An isoleucine on a helix of the target, a stress-response A/B barrel domain-containing protein from Bacteroidota, lay cradled by the side chains of a designed nanobody.

The target sequence was: MPQNYFMVRHIVFLKYQGLLNQADQDEVVREVKSQLELLPAIIPGIDFFEVHHVLPIDGSSPDLVIVSEFADMDALKAYLFHPAHLAFVEWNKDKCPKIAAADSLI

The nanobody started as: QLQLVESGGGLVQAGGSMRLSCAASGSPTIKAAGWHRQAPGKQRELVAAINSTATKYDDSVKGRFTISRDNTKNTVYLQMNSLKVEDTAVYYCARNDRDGDKTKNYWGQGTQVTVSS

Structure prediction before any mutation:
């Protein structure tokens, strides 16, 4: 069967999970955003990549959202398993871990 | 379609210096940029990356290479000093550029750097 030639959108929500005061928490969130924003210059095969601060509606709102797009599932998998992405995940696990993710065709 | 043009490569003697440039067509805003290289028979590897708050260098070039950007010229540079024969490779520019409301990733076609002993 022919596969449709849609791109894949990968959306990830991150939330600070520590115990620091608000000012120090905000600095951790900014640092996480800055490190994420290097990845598109490091990892090939990313077609679109933005990281945004999430507006706080209530205490359950995430802190950051990653909106990214890839040519196909193979490109997304190459990103997910790229050494630079894996290093970020390990570095970030005690800072702003992923709380939700979604992948869709677009 | 936005295109990246690398320039500045060529032949240089070991111990010498060279500056690579990566310019973009149009007037995008540079969000992040990087230089990668691929030597014959090897995989492409990161050399340096930069965004507004951070830089990152491969250990093999740290102290010798400097990545920088000039937002007024929409250009990213790689200053390469104390060049070694093992720096011989095709150098590729990668950029995450915002053009209007869209942010996309672009790769250049590469520029050859050859370091002779």
């Amino acid at each position: 069967m022919p596969q449709n030639y849609f791109m894949v959108r990968h959306i990830v929500f991150l939330k600070y999970q520590g115990l620091l005061n608000q000012a120090d928490q905000d600095e951790v969130v900014r640092e996480v955003k800055s490190q994420l924003e290097l990845l598109p210059a490091i990892i090939p095969g990313i077609d679109f990549f933005e990281v945004h601060h999430v507006l706080p509606i209530d205490g359950s709102s995430p802190d950051l959202v990653i909106v990214s797009e890839f040519a196909d599932m193979d490109a997304l998998k190459a990103y997910l398993f790229h050494p630079a992405h894996l290093a970020f995940v390990e570095w970030n696990k005690d800072k702003c871990p992923k709380i939700a993710a979604a992948d869709s065709l677009i | 379609q936005l295109q990246l043009v690398e320039s500045g490569g060529g032949l240089v003697q070991a111990g010498g210096s060279m500056r690579l440039s990566c310019a973009a067509s149009g007037s995008p805003t540079i969000k992040a940029a990087g230089w990668h290289r691929q030597a014959p028979g090897k995989q492409r590897e990161l050399v340096a990356a930069i965004n507004s708050t951070a830089t990152k260098y491969d250990d093999s070039v740290k102290g010798r290479f400097t990545i920088s950007r000039d937002n007024t010229k929409n250009t990213v540079y790689l200053q390469m000093n104390s060049l070694k024969v093992e720096d011989t490779a095709v150098y590729y520019c990668a950029r995450n550029d915002r053009d209007g409301d869209k942010t996309k990733n672009y790769w250049g076609q590469g520029t050859q750097v050859t370091v002779s002993s």

All structures and outcomes here were computed, with prediction rather than experiment deciding each comparison. Numbering runs sequentially along each chain and follows no antibody scheme.

That isoleucine, I42, met the binder's framework residues H36 and L46 and its CDR2 residue A49. CDR2 also reached target S34 and L38, while CDR3 ran past target P40 and I46 to a strand bearing E50. Each round altered the current lead, the best design up to that point.

Round 1 made the change I50Y in CDR2, where the isoleucine had only grazed target L38. The modelled interaction became much weaker. No reliable binding arrangement emerged, perhaps because the tyrosine ring was too bulky for this position.

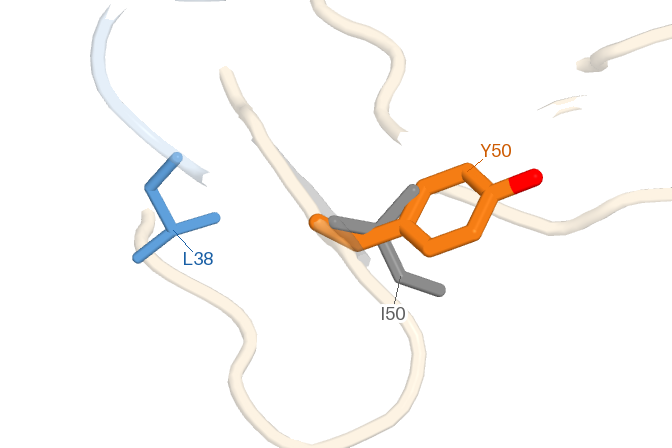
Binder change I50Y is shown beside target L38, with the old side chain gray, the new one orange and the target's residues blue. Only one of the repeated predictions is pictured each time, with dashes for its possible hydrogen bonds; the discussion ignores those that don't recur across predictions.

Round 2 combined G34F in CDR1 with A94V and R98Y in CDR3. Binder G34 and A94 had brushed target A41, and R98 had brushed target E50. The predicted effect was strongly negative, and the nanobody could not be placed with confidence. Added bulk near the helix may have been responsible, although no single change could be blamed.

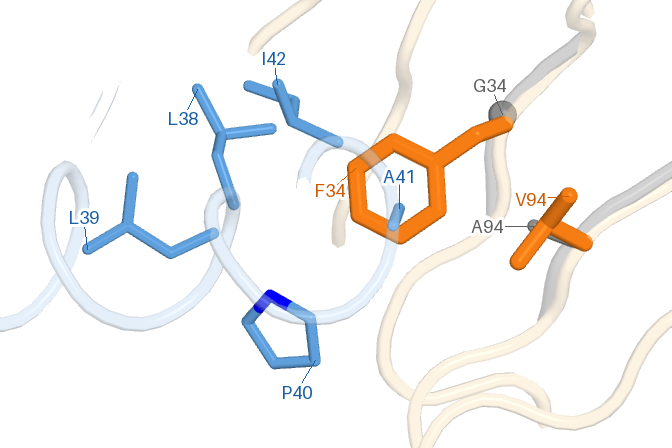
G34F and A94V are overlaid on the earlier pose, beside target L38 through I42.

Round 3 tried A49S, replacing the alanine that rested against target I42. The modelled interaction weakened sharply, leaving no dependable pose. Serine adds only a hydroxyl, but burying a polar group against a hydrocarbon side chain is costly, which may explain the result.

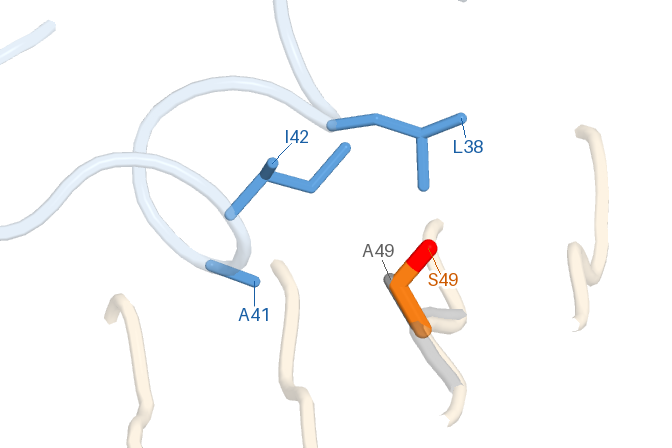
A49S is superimposed on the earlier pose with target L38, A41 and I42.

Round 4 brought together A49M, R98H and N105M. The first two positions had met target I42 and, lightly, E50, while N105 in CDR3 had hydrogen-bonded to the backbone of target P40 and leaned on P40 and I46. A large negative effect was predicted. With no trustworthy structure, crowding at the helix could not be distinguished from the loss of CDR3 contacts.

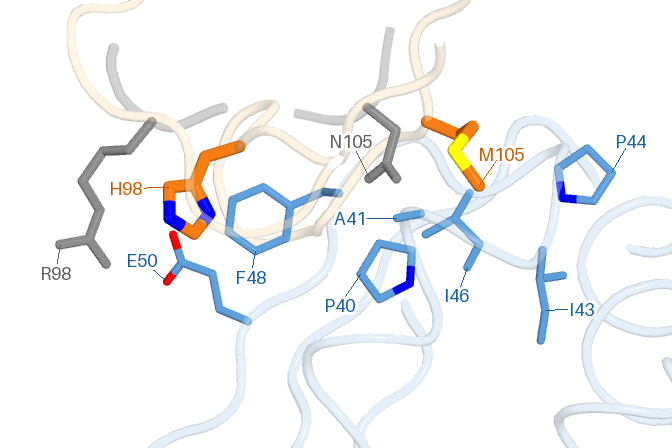
N105M and R98H are laid over the earlier pose near target P40, I46, F48 and E50.

Round 5 introduced I50V, shortening the CDR2 residue that skimmed target L38. The modelled interaction was essentially unchanged, and the change was not kept. Valine made the same glancing contact, suggesting that isoleucine's extra carbon contributed little.

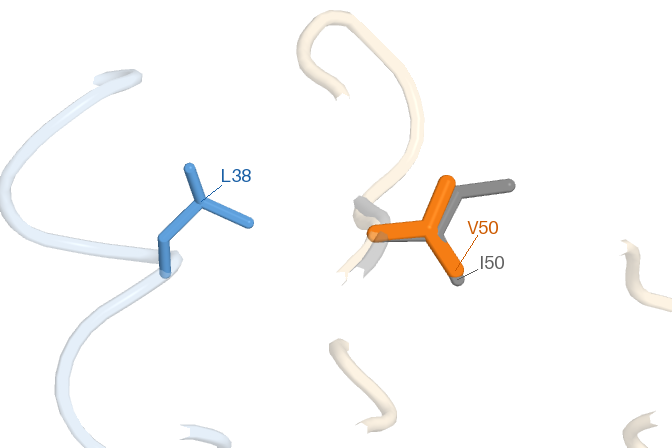
I50V appears next to target L38.

Round 6 joined K56S in CDR2 to A94M and R98E in CDR3. The original residues had made faint contact with target I42, A41 and E50, respectively. The modelled interaction grew far weaker, and its geometry became uncertain. Methionine might have crowded the helix, or the new glutamate might have repelled target E50.

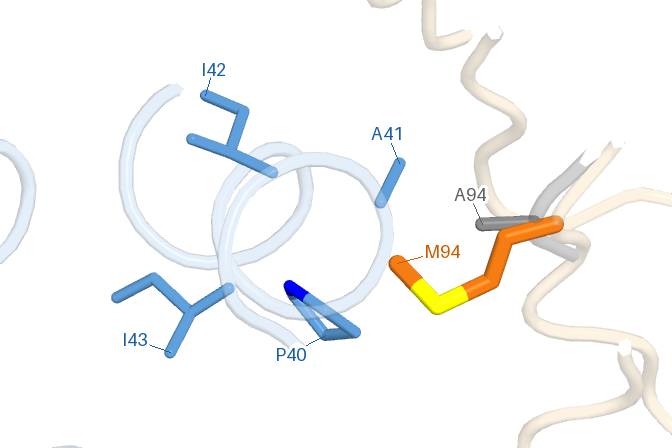
A94M is shown with target P40, A41, I42 and I43.

Round 7 tested N96E, at a CDR3 asparagine lying against target P40. The predicted effect was negative. Glutamate preserved the proline contact, but target E50 lost its packing with binder T103 and formed a salt bridge with binder K31. The added charge may have rearranged the loops at a cost that the new bridge did not repay.

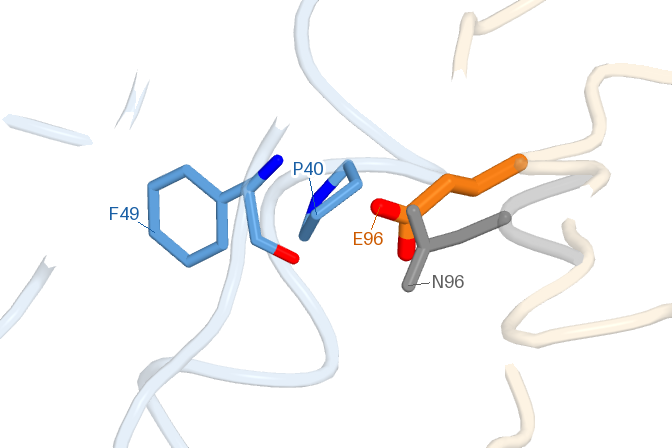
N96E is drawn alongside target P40 and F49.

Round 8 made K31N in CDR1, where the lysine had no persistent contact with the target. The modelled interaction weakened greatly, and no convincing complex was found. The lysine's contacts did not explain this result.

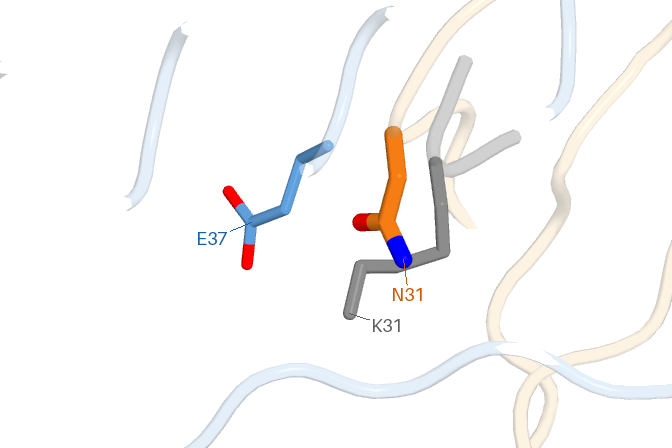
K31N is pictured with target E37.

Round 9 used A49L to put a larger nonpolar residue where alanine had touched target I42. The predicted effect was heavily negative, with no secure placement of the binder. Since leucine is chemically suited to an isoleucine partner, its size was the likelier problem.

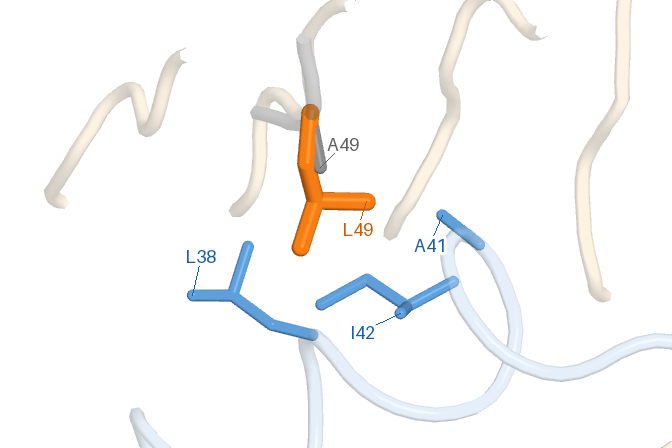
A49L is set onto the earlier pose among target L38, A41 and I42.

Round 10 reversed a charge in CDR3 with K104E, at a lysine in marginal contact with target D47. A much weaker modelled interaction followed. No clear pose remained, but repulsion between the new glutamate and the target's aspartate was a plausible cause.

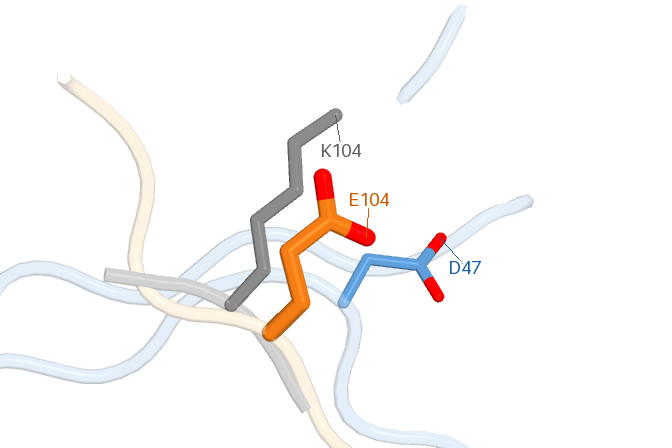
K104E is displayed with target D47.

Round 11 combined N51Y, D101S and N105D. In CDR2, N51 had hydrogen-bonded to the backbone of target S34 and touched L38. In CDR3, D101 had grazed target E50, and N105 had engaged target P40 and I46. The predicted effect was strongly negative, and the complex was left unresolved. Either a large ring against the helix or a new carboxylate near backbone carbonyls could have contributed.

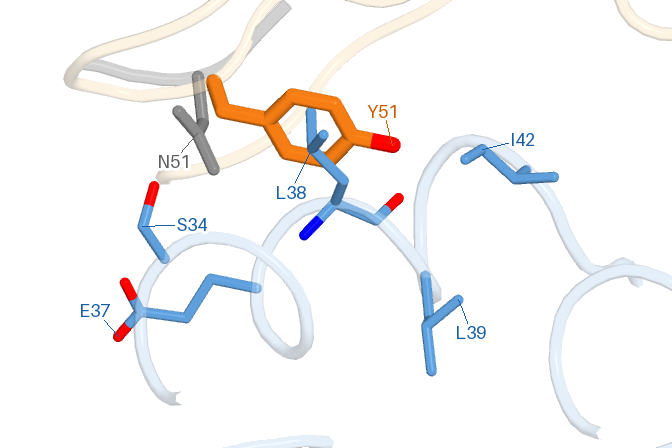
N51Y is overlaid on the earlier pose, facing target S34, E37 and L38.

Round 12 tried N51S alone, at the asparagine that contacted target S34 and L38. The modelled interaction got stronger, and this variant became the current lead. Serine settled against target E37 in place of the old contacts, and binder T53 lost its hydrogen bond to target S34. The smaller side chain may have let CDR2 sit more comfortably on the helix, even at the expense of hydrogen bonding.

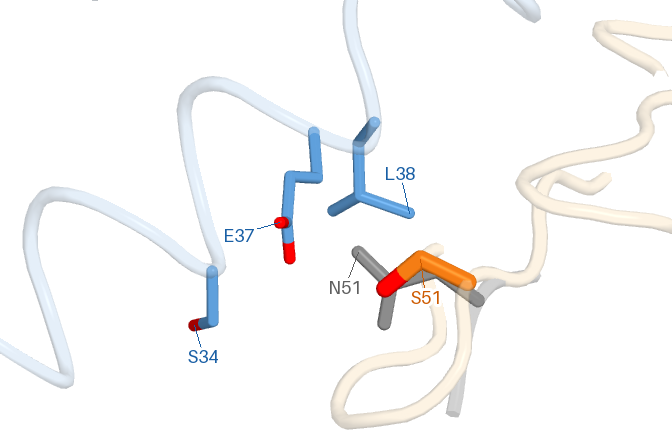
N51S is seen with target S34, E37 and L38.

Round 13 made T103F in CDR3. In the current lead, this threonine only skimmed target D47 and F48. The predicted effect was negative, so threonine stayed. Phenylalanine lay against target E50, and its backbone hydrogen-bonded to E50 and to the backbone of target F49. Binder T53 regained its bond to target S34, and binder K31 paired with target E37 while approaching the like-charged target K33. Binder R98 lost a salt bridge to target E50. Accommodating the ring apparently cost more overall than the new bonds returned.

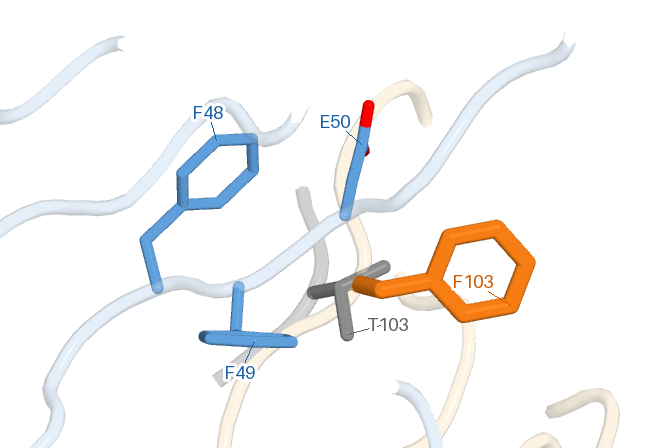
T103F is shown against target F48, F49 and E50.

Round 14 exchanged one basic CDR3 residue for another through K102R, where the lysine had lacked a steady partner. The predicted effect was positive, and the change was carried forward with N51S. Arginine rested on target F48 and formed a salt bridge with target E69, while binder T103 gained a hydrogen bond to the backbone of target F49. The flat, charged guanidinium group probably suited a site offering both an aromatic ring and a carboxylate.

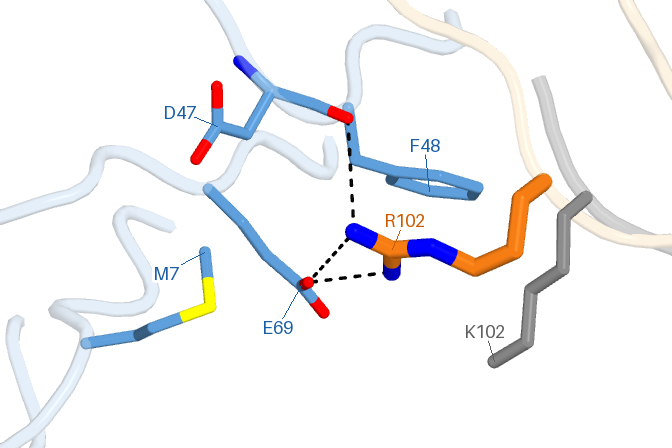
K102R appears among target M7, D47, F48 and E69.

Round 15 altered CDR3 with R98Y, R102N and N105W. The arginines had formed salt bridges with target E50 and E69, respectively, and N105 had hydrogen-bonded to the backbones of target P40 and I46. The modelled interaction became far weaker, with no credible pose. Lost charge pairing and the bulk of tryptophan were both possible causes.

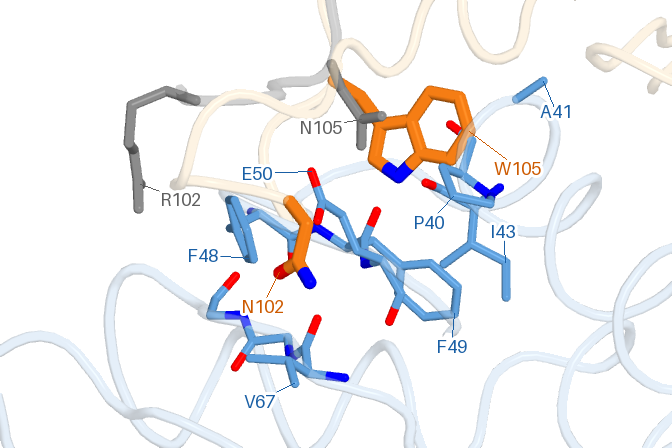
N105W and R102N are superimposed on the earlier pose near target P40, F48, E50 and E69.

Round 16 combined T53D in CDR2 with D101G and T103S in CDR3. Binder T53 had lightly touched target S34, D101 had no lasting contact, and T103 had bonded to the backbone of target F49. The modelled interaction strengthened, and all three changes entered the current lead. Aspartate still only brushed target S34, and glycine brushed target E50. Serine paired backbone to backbone with target F49, lay against target E50 and bonded to it through its own backbone. Binder N105 also gained a main-chain bond with target D47. A less bulky, less acidic CDR3 may have aligned better with the target strand, though the credit could not be divided.

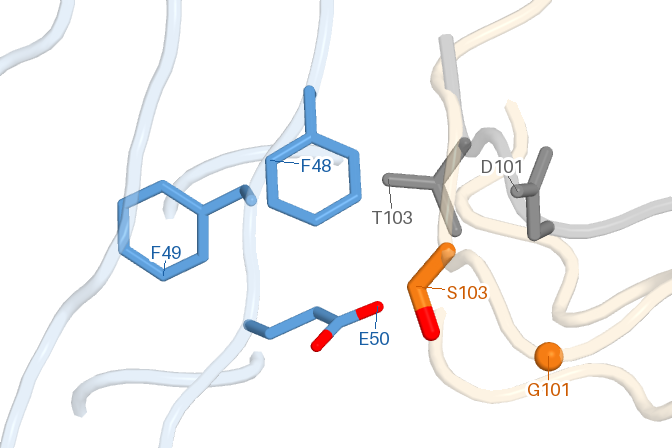
T103S and D101G are drawn with target F48, F49 and E50.

Round 17 applied A49I to the alanine facing target I42. The predicted effect was large and negative. Isoleucine reached target L38, A41 and I42, binder K56 engaged target Q35 and L38, and binder N105 pressed against target P40. However, binder S51 lost a contact it had by then made with target L38, and N105 lost its main-chain bond to target D47. As suspected for leucine, the extra volume probably displaced the binder, so added contacts did not mean a better fit.

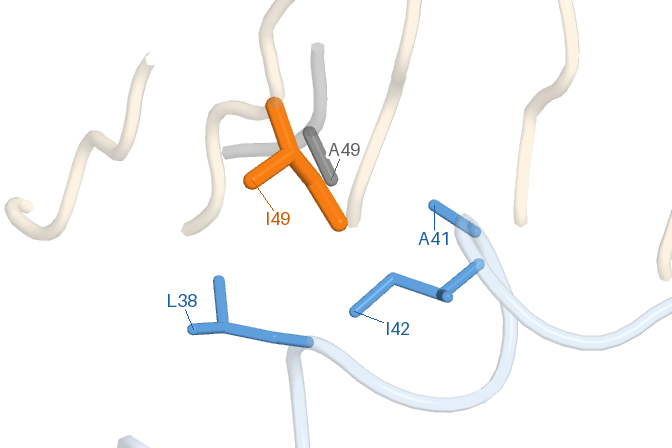
A49I is pictured beside target L38, A41 and I42.

Round 18 tested R102L. The arginine had touched target F48 and paired with target E69, while lying near the positive charge of target R9. The modelled interaction got weaker, and arginine was retained. Leucine kept only the F48 contact, which suggested that the salt bridge had outweighed any repulsion from R9.

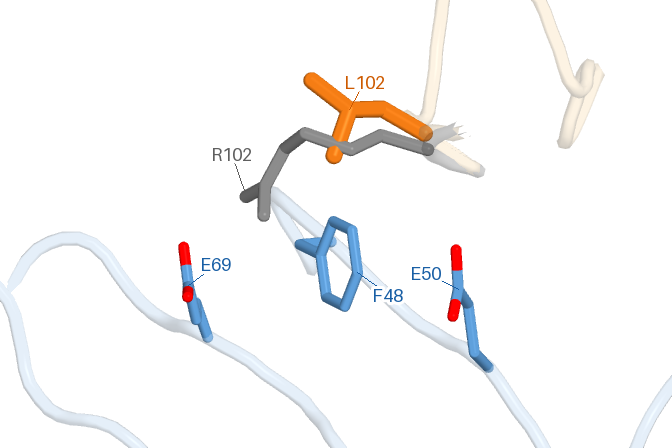
R102L is displayed with target F48, E50 and E69.

Round 19 joined A33G in CDR1 to R98K and N105T in CDR3. Binder A33 had grazed target A41, R98 had paired with target E50, and N105 had bonded to the backbones of target P40, I46 and D47. The predicted effect was positive, and all three changes were kept. Glycine remained in slight contact with A41, and lysine had no steady partner. Threonine gave up the hydrogen bond to P40 but kept the others and nestled against both P40 and I46. Its methyl group may have suited that nonpolar patch, although its contribution was not isolated.

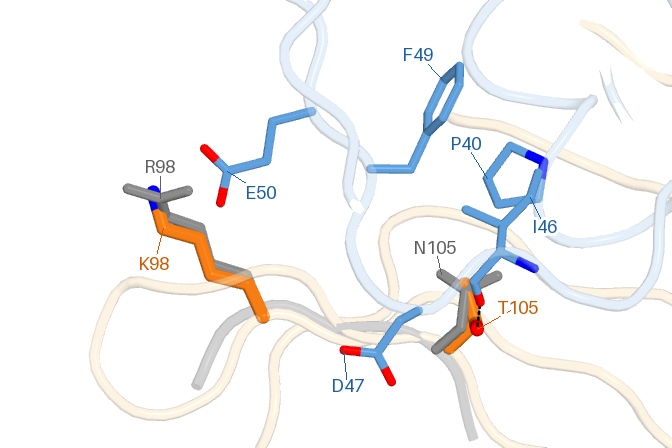
N105T and R98K are shown with target P40, I46, D47, F49 and E50.

The best design overall thus carried A33G, N51S, T53D, R98K, D101G, K102R, T103S and N105T. Its modelled interaction was far stronger than that of the starting nanobody, and its interface was predicted with confidence.

Its sequence was: QLQLVESGGGLVQAGGSMRLSCAASGSPTIKAGGWHRQAPGKQRELVAAISSDATKYDDSVKGRFTISRDNTKNTVYLQMNSLKVEDTAVYYCARNDKDGGRSKTYWGQGTQVTVSS

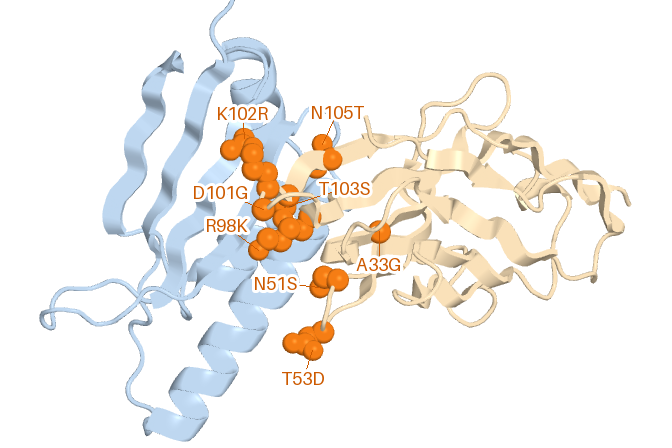
The whole final complex is shown with the target pale blue, the binder pale orange and the side chains that differ from the start as orange spheres.

Along the target helix, the predictions favored a close fit made with small residues. Binder position 49 needed to be both small and nonpolar, and alanine outperformed every replacement tried against target I42. Binder H36 and L46 completed that contact, and W107 covered target P44, though these framework residues were never varied. Serine was preferred at binder position 51, where it finally met target S34, E37 and L38, while binder A94 and N96 lay against target A41 and P40, respectively.

Along the target strand, the predictions favored a CDR3 that paired with the backbone: arginine at 102 to reach target F48 and E69, a small polar residue at 103 beside target F49 and E50, and a compact one at 105 beside target P40, I46 and D47. Serine and threonine filled the latter two roles, each on the evidence of grouped changes. The features to avoid, by these predictions, were added bulk or polarity at binder position 49, aromatic rings at 50 and 103, glutamate at 96 and 104, asparagine in place of K31, and loss of the positive charge at 102.